# Fitting a nanobody to a polyketide cyclase/dehydrase

A lone histidine lies on a strand of this site, amid leucine, valine and aromatic side chains, with acidic residues farther out. The target is a polyketide cyclase/dehydrase, possibly just one domain of it, and the binder is a nanobody. Every structure and every shift in binding described here is computed, and none is measured.

Target sequence: MPTESRHLTVSIERPADRVYAYVRDPAHLPEWAAGLAAGIRRERGEWVADSPMGRVLVRFVPVNEYGVLDHDVVLPDGTTTTNPVRVLADGADSEVVFTLRRQPGTTDEAFAADAEAITADLATLKRVLEAD

Starting nanobody: EVQLQASGGGLVQPGGSLRLSCAASGIIPSNYIMSWYRQAPGKQREVVATIYPSGGTKYQDSVEGRFTISRDMAKNTVYLQMNSLKPEDTAVYFCNAISVSTFGVEYWGQGTQVTVSS

Modelled complex:
């Protein structure tokens, strides 16, 4: 059966190439992703964060011209979660889309709480990018 | 609403045992990173034991071999079996769940007091 998803968005008053360049760089994750606020570093060709999830790896898809910012989070036990993310041009501005997928057995309340957390991160991303 | 209900704390003599329970609602523990944390008076909260979705576990060095984290999927409950308790284990213990889909969004339960006293 298809996985239920919510597509969470934010409009950012900056060109899409600027938003893409910022988000594409994993070094910026602690500035807007609350779960990685403790920091991220490059080790042996991987981006590594010490987080409440443990020591995790963050892997973005290769640099591309299509605004694709999909990335994997790899847990210490090898479990891998993919976050689909897009930056869409909107004239001189941008829209960022984060696709949240419902984990099996998650209640509507828990799914909504996850959505609220991502929405807050997207709001932080907007604030950071628009402050420059 | 996600709720994590920690229970099973109490007063025990050194060398004794306790089993803590974390009853989960709103999530299925095998789909989350489930952990027990503890906080002693005047100290920072620290992770004690973690069980990952795979079933893999990780323990703080000071408790490895004495504590065991486990899940009972029929009861939607995570346990911490604590054996060979020491006065240093005295703390408030907290159950924690982390969503893997959102960069580790955390859910916390209320704490349960464990006191190890000679």
């Amino acid at each position: 059966m298809p996985t239920e998803s919510r597509h969470l968005t934010v409009s950012i008053e900056r060109p899409a190439d600027r938003v893409y360049a910022y988000v594409r760089d994993p070094a910026h994750l602690p500035e807007w992703a609350a779960g990685l606020a403790a920091g991220i570093r490059r080790e042996r060709g991987e981006w590594v964060a010490d987080s409440p999830m443990g020591r995790v790896l963050v892997r973005f898809v290769p640099v591309n011209e299509y605004g694709v910012l999909d990335h994997d989070v790899v847990l210490p036990d090898g479990t891998t979660t993919t976050n689909p993310v897009r930056v869409l041009a909107d004239g001189a501005d941008s829209e960022v889309v984060f696709t949240l997928r419902r984990q099996p057995g998650t209640t509507d309340e828990a799914f909504a709480a996850d959505a609220e957390a991502i929405t807050a991160d997207l709001a932080t991303l907007k604030r950071v990018l628009e402050a420059d | 609403e996600v709720q994590l209900q920690a229970s099973g704390g109490g007063l025990v003599q050194p060398g004794g045992s306790l089993r803590l329970s974390c009853a989960a609602s709103g999530i299925i523990p095998s789909n989350y990173i489930m952990s027990w944390y503890r906080q002693a008076p005047g100290k920072q909260r620290e992770v004690v034991a973690t069980i990952y979705p795979s079933g893999g576990t990780k323990y703080q060095d000071s408790v490895e071999g004495r504590f065991t984290i486990s899940r009972d999927m029929a009861k939607n409950t995570v346990y911490l079996q604590m054996n060979s308790l020491k006065p240093e284990d005295t703390a408030v213990y907290f159950c924690n769940a982390i969503s893997v889909s959102t960069f580790g969004v955390e859910y916390w339960g209320q704490g349960t007091q464990v006191t190890v006293s000679s």

Numbering runs sequentially along each chain and follows no antibody scheme. Each trial alters the incumbent, the best design so far, and is judged against it. All changes are in the binder.

## Trial 1: G26E

G26, in CDR1, hydrogen-bonds through its backbone to the target's T107. What happens if it gains an acidic side chain?

Prediction: Computed binding holds about level, and the starting design stays. The backbone bond survives, and the binder's F103 picks up the target's L29. Glutamate makes no new contact, which may explain its lack of effect.

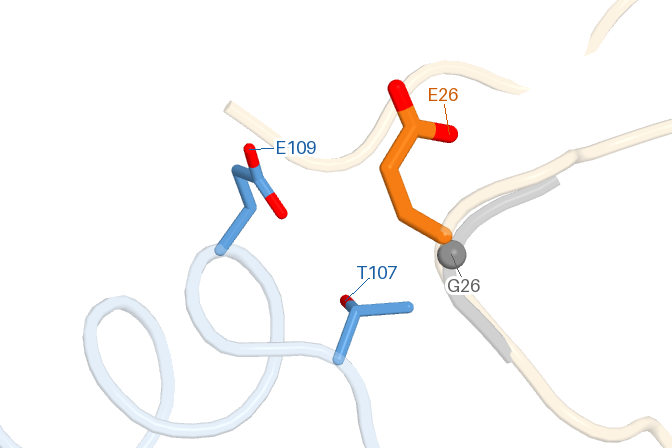
G26E beside target T107 and E109, with the old side chain gray, the new one orange and target residues blue. Dashes in these pictures mark polar contacts in a single prediction; only those that persist from model to model count as bonds in the text.

## Trial 2: S54G and I98P

In CDR2, S54 rests against the target's D77 and hydrogen-bonds to it through both backbone and side chain. In CDR3, I98 lies on target P52 and M53. How do glycine and proline fare in their places?

Prediction: The pair is expected to hurt and is dropped. No reliable bound arrangement emerges. Glycine removes a hydroxyl and proline restricts the backbone, so either could be responsible.

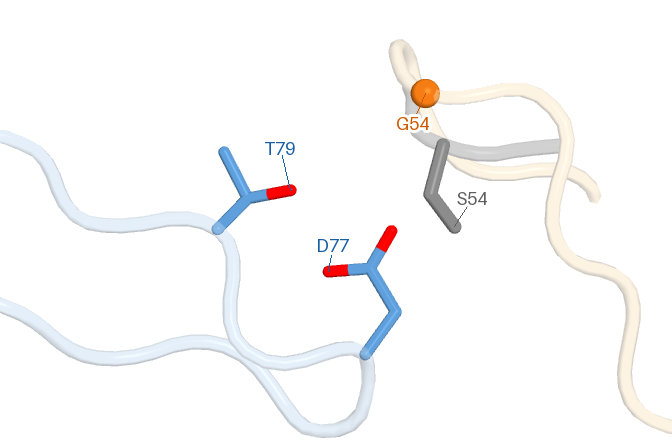
S54G with target D77 and T79.

## Trial 3: G26Q

Back at G26, with its backbone bond to target T107, what does uncharged glutamine do?

Prediction: Expected affinity is essentially unchanged, so glycine remains. Again the bond persists and the binder's F103 reaches target L29. A long, flexible polar side chain seems tolerated here, charged or not.

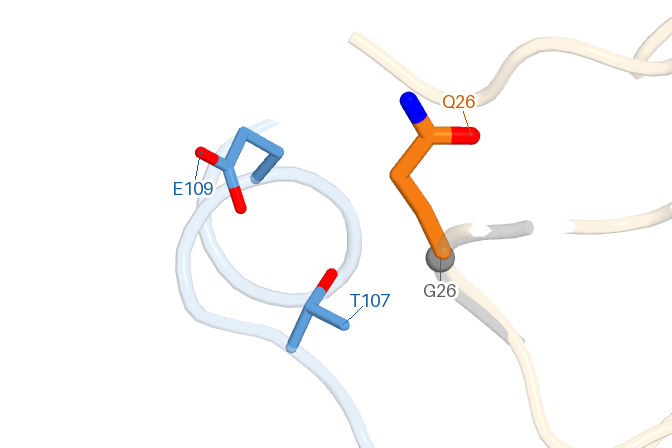
G26Q with target T107 and E109.

## Trial 4: P53D

The binder's P53, in CDR2, only grazes target L75, D77 and T79. What follows when it becomes aspartate?

Prediction: Computed binding goes down sharply, and proline stays. The model cannot place this binder with confidence. Aspartate may repel the target's D77, and losing proline may loosen the loop.

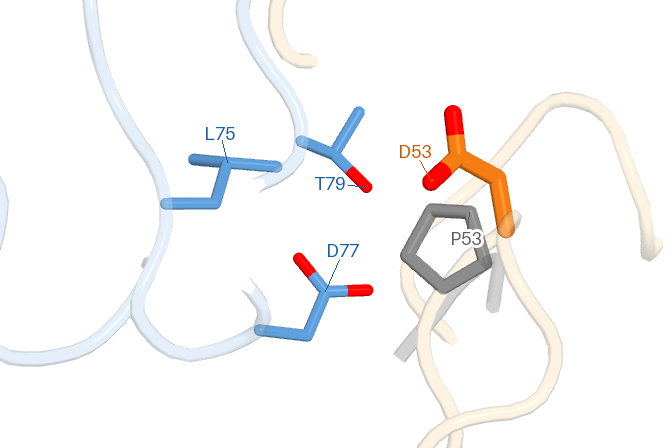
P53D with target L75, D77 and T79.

## Trial 5: Y52E and S99D

The binder's Y52, in CDR2, leans on target P76 and D77, while S99, in CDR3, hydrogen-bonds to target D114. What if both become acidic?

Prediction: This design is far less likely to bind, by the model, and is discarded. Its placement is uncertain. Each change puts negative charge near a target aspartate, so repulsion is plausible, though an aromatic ring is lost too and the blame cannot be divided.

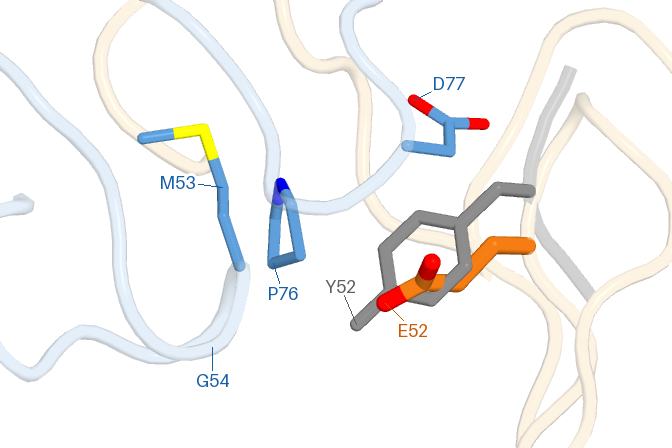
Y52E with target M53, G54, P76 and D77.

## Trial 6: N31I

N31, in CDR1, hydrogen-bonds to the backbone of target P104. How does nonpolar isoleucine compare?

Prediction: Computed binding goes up, and N31I enters the incumbent. The hydrogen bond is gone, and isoleucine settles against target G105. Glycine leaves its backbone accessible, and covering that surface may be worth more than a hydrogen bond that water can also supply.

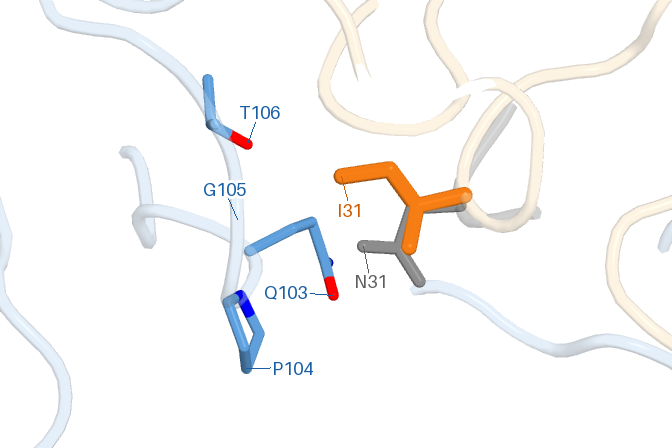
N31I with target Q103, P104, G105 and T106.

## Trial 7: G56S and I98V

G56, in CDR2, has no lasting contact with the target, and I98 lies on target P52 and M53. What comes of adding a hydroxyl at the first and shortening the second?

Prediction: The result is a poorer predicted binder, and neither change is kept. Serine brushes target D77, while valine retains isoleucine's partners. These contacts do not explain the decline.

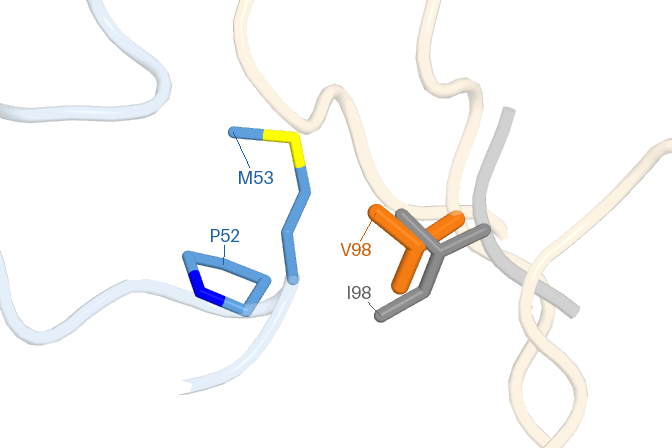
I98V with target P52 and M53.

## Trial 8: F103Y and V105L

In CDR3, F103 sits against target A33, G35, L36 and V73, while V105 lightly touches target A113, D114 and A117. What do tyrosine and leucine make of these positions?

Prediction: Together they are expected to enhance affinity, and both carry forward. Y103 nestles among target W32, A33, L36, H71, V73, F98 and I118, and hydrogen-bonds to H71. L105 rests on the target's helical A113 and A117.

Tyrosine seems suited to a greasy pocket containing a polar partner, and leucine's longer reach to a surface of small alanines. Neither is tested alone, so the credit belongs to the pair.

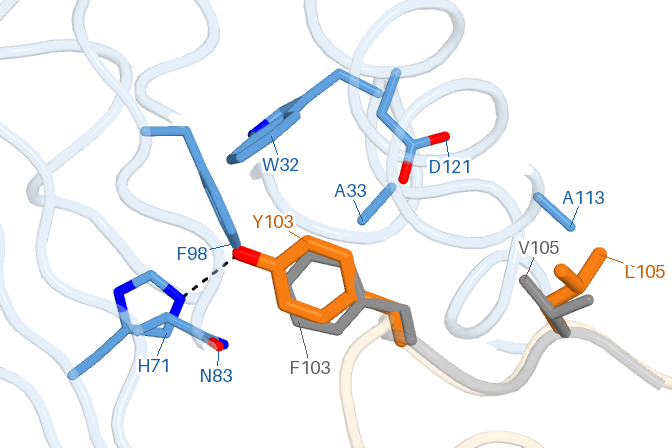
F103Y and V105L with target W32, A33, H71, N83, F98, A113 and D121.

## Trial 9: Y103I

Y103 now occupies that pocket and bonds to target H71. How does isoleucine, nonpolar and branched, do there?

Prediction: It is expected to hurt badly, so tyrosine stays. Isoleucine merely skims target G35, and the pocket contacts and hydrogen bond vanish. Hydrophobic character apparently counts for little without the reach and shape of a ring.

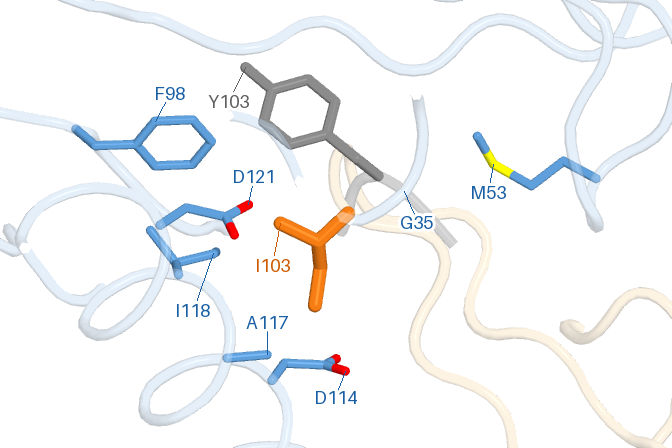
Y103I with target G35, M53, F98, D114, A117, I118 and D121.

## Trial 10: G26I

G26 still holds target T107 through its backbone. What does isoleucine bring to this position?

Prediction: Computed binding goes down steeply, and the change is rejected. The backbone bond disappears, leaving faint contact with target T107, E109 and A110, although the binder's V100 gains target M53. Since glutamate and glutamine fit, size alone is an unlikely cause. Branching close to the backbone may disturb the geometry of the bond.

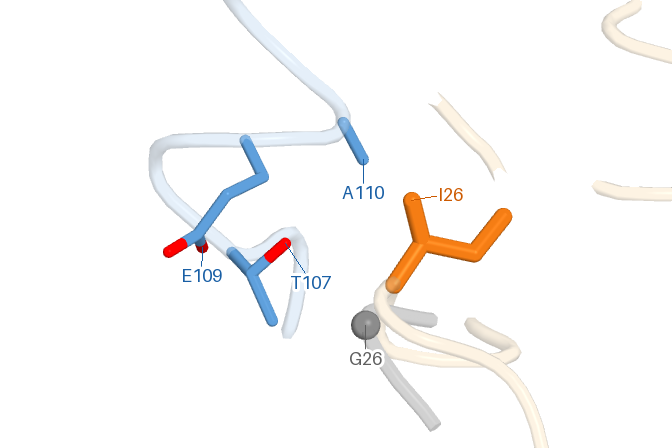
G26I with target T107, E109 and A110.

## Trial 11: G104I

The binder's G104, in CDR3, makes only glancing contact with target M53. What happens when isoleucine takes its place?

Prediction: The design becomes a much poorer predicted binder, and glycine is retained. Isoleucine meets target G35 and L36, but binder S54 loses its backbone bond to target D77, I98 leaves target P52, and Y103 leaves target I118. The added bulk probably pushes the binder out of position, so a local gain costs contacts elsewhere.

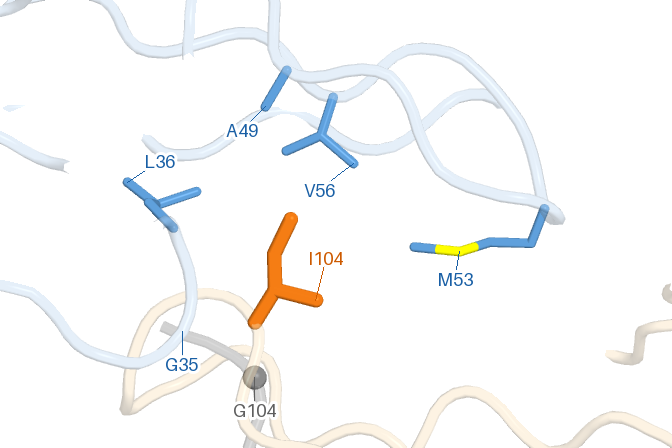
G104I with target G35, L36, A49, M53 and V56.

## Trial 12: Y103W

Y103 lies among the pocket's nonpolar residues, bonded to target H71. How does a larger ring system compare?

Prediction: Tryptophan is expected to reduce affinity, though less than isoleucine does, and tyrosine stays. It touches target L29, A33, L36, V58, H71 and V73, but gives up W32, F98, I118 and the hydrogen bond. It seems to need a different seat, which suggests that fit matters more than bulk.

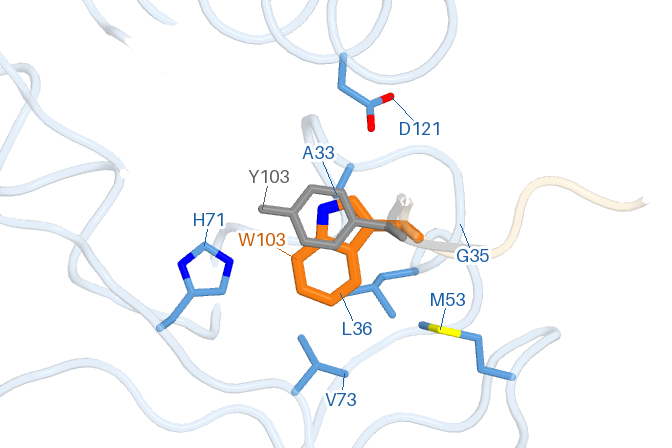
Y103W with target A33, G35, L36, M53, H71, V73 and D121.

## Trial 13: T102G

T102, in CDR3, presses against target D114 and I118. What follows from removing its side chain?

Prediction: The design is more likely to bind, by the model, and becomes the incumbent. Glycine has only light contact with target V73, N83, F98 and I118. Elsewhere, binder S101 meets target D114 and Y52 hydrogen-bonds to the backbone of target M53, while framework V2 leaves target A110. A smaller, more flexible residue may let the loop settle more comfortably around Y103.

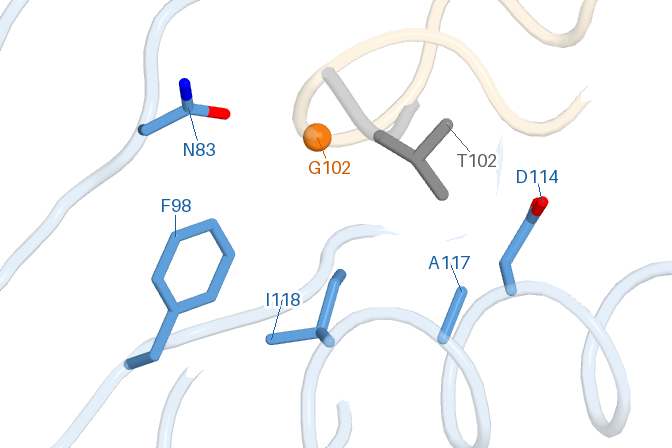
T102G with target N83, F98, D114, A117 and I118.

## Trial 14: G56S

G56 makes no steady contact with the target. What does serine do here on its own?

Prediction: Computed binding hardly moves, and the incumbent stands. Serine just grazes target D77, probably too lightly to matter.

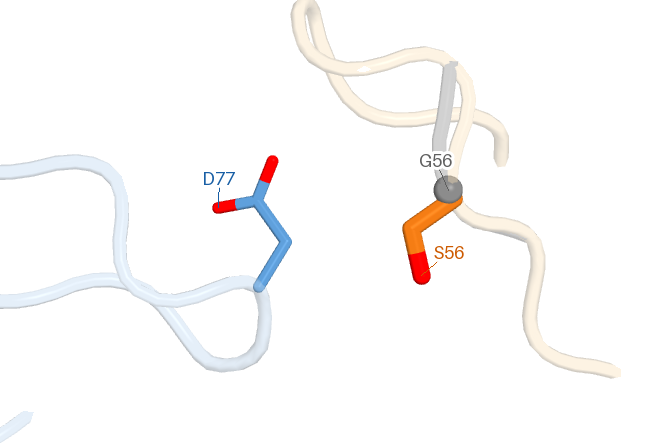
G56S with target D77.

## Trial 15: I27L and I98V

I27, in CDR1, brushes target T107 and A110, and I98 lies on target P52 and M53. What is the effect of these two conservative changes?

Prediction: The design is about as likely to bind, by the model, and is not adopted. Leucine grazes only T107, and valine keeps both partners. Binder V2 and V100 gain target A110 and T81 respectively, while I28 leaves target G105, and the Y52 bond and S101 contact from trial 13 go. Gains and losses may cancel. Trial 7's decline stays unexplained, since each of its changes seems tolerated in this later background.

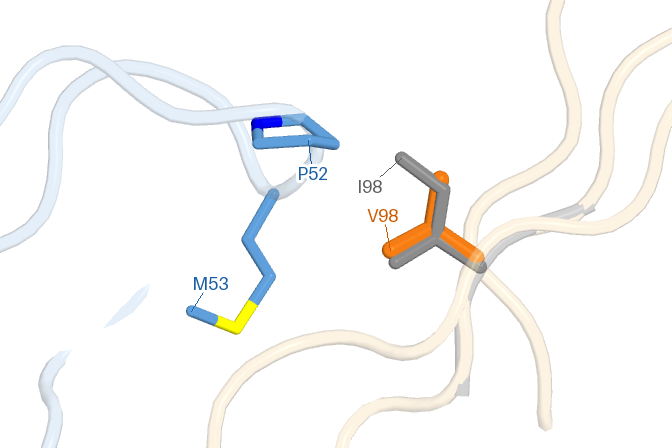
I98V with target P52 and M53.

## Trial 16: I27L and P29V

I27 lightly touches target T107 and A110, while P29, also in CDR1, has no persistent target contact. What if they become leucine and valine?

Prediction: The pair is expected to reduce affinity greatly and is set aside. Leucine skims T107 and valine stays clear of the target, yet CDR3 shifts. Binder S99 and S101 lose their contacts with target D114, and Y103 loses target L36. Instead, S101 and Y103 reach target N83, and the L105 backbone bonds to D114. Proline may brace CDR1 in a way that positions the neighboring loop.

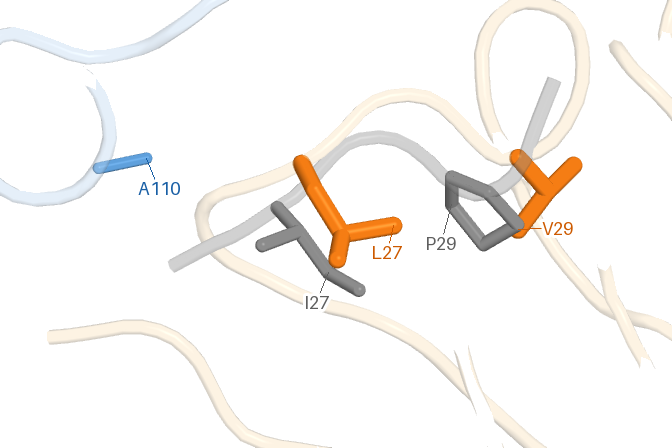
I27L and P29V with target A110.

## Trial 17: I27L

I27 has only its slight contacts with target T107 and A110. What does leucine do alone?

Prediction: It is expected neither to help nor to hurt, so isoleucine remains. Leucine again just touches T107. This points to P29V, alone or in combination with I27L, as the cause of trial 16's loss.

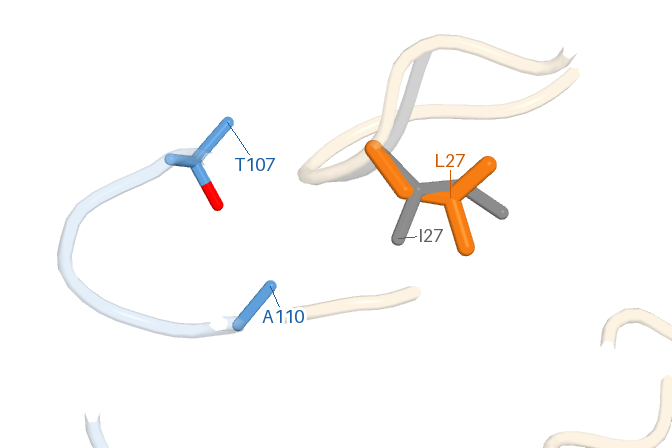
I27L with target T107 and A110.

## The resulting design

The best design is the incumbent from trial 13, carrying N31I, T102G, F103Y and V105L. It is a far better predicted binder than the start, and its interface is modelled with confidence.

Final nanobody: EVQLQASGGGLVQPGGSLRLSCAASGIIPSIYIMSWYRQAPGKQREVVATIYPSGGTKYQDSVEGRFTISRDMAKNTVYLQMNSLKPEDTAVYFCNAISVSGYGLEYWGQGTQVTVSS

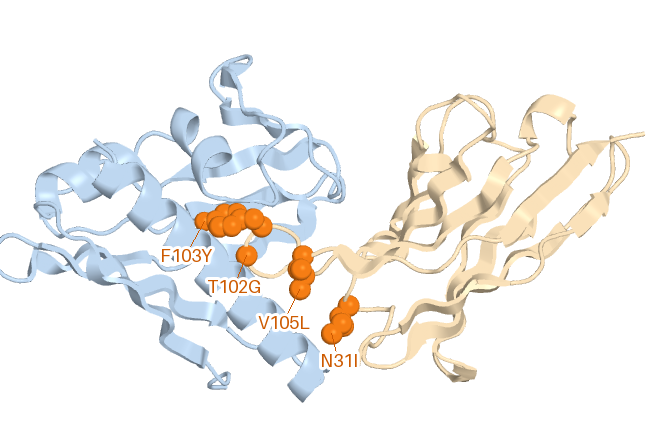
The whole final complex, with the target pale blue, the binder pale orange and side chains that differ from the start as orange spheres.

## What does this target want?

The predictions favor an interface centered on CDR3. Tyrosine at binder position 103 fills the pocket of target W32, A33, L36 and F98 and hydrogen-bonds to H71, where isoleucine and tryptophan both do less well. Glycines flank it best among the residues tried. Leucine at 105, introduced with the tyrosine, covers target A113 and A117.

Around this center, the favored design uses nonpolar side chains: binder I31 against target G105 and T106, I33 against target M53 and L75, and I98 against target P52 and M53. Binder Y52 rests on target P76 and D77. The target's D77 and D114 are met by uncharged hydroxyls from binder S54 and S99, although these serines and Y52 are only ever changed as part of a pair. Position 26 needs a residue that preserves its backbone bond to target T107.

The predictions argue against acidic side chains near the target's aspartates, against isoleucine at binder positions 26 and 104, and against replacing the binder's P53 or, probably, P29. Those prolines touch the target little or not at all, yet may hold in place the loops that do.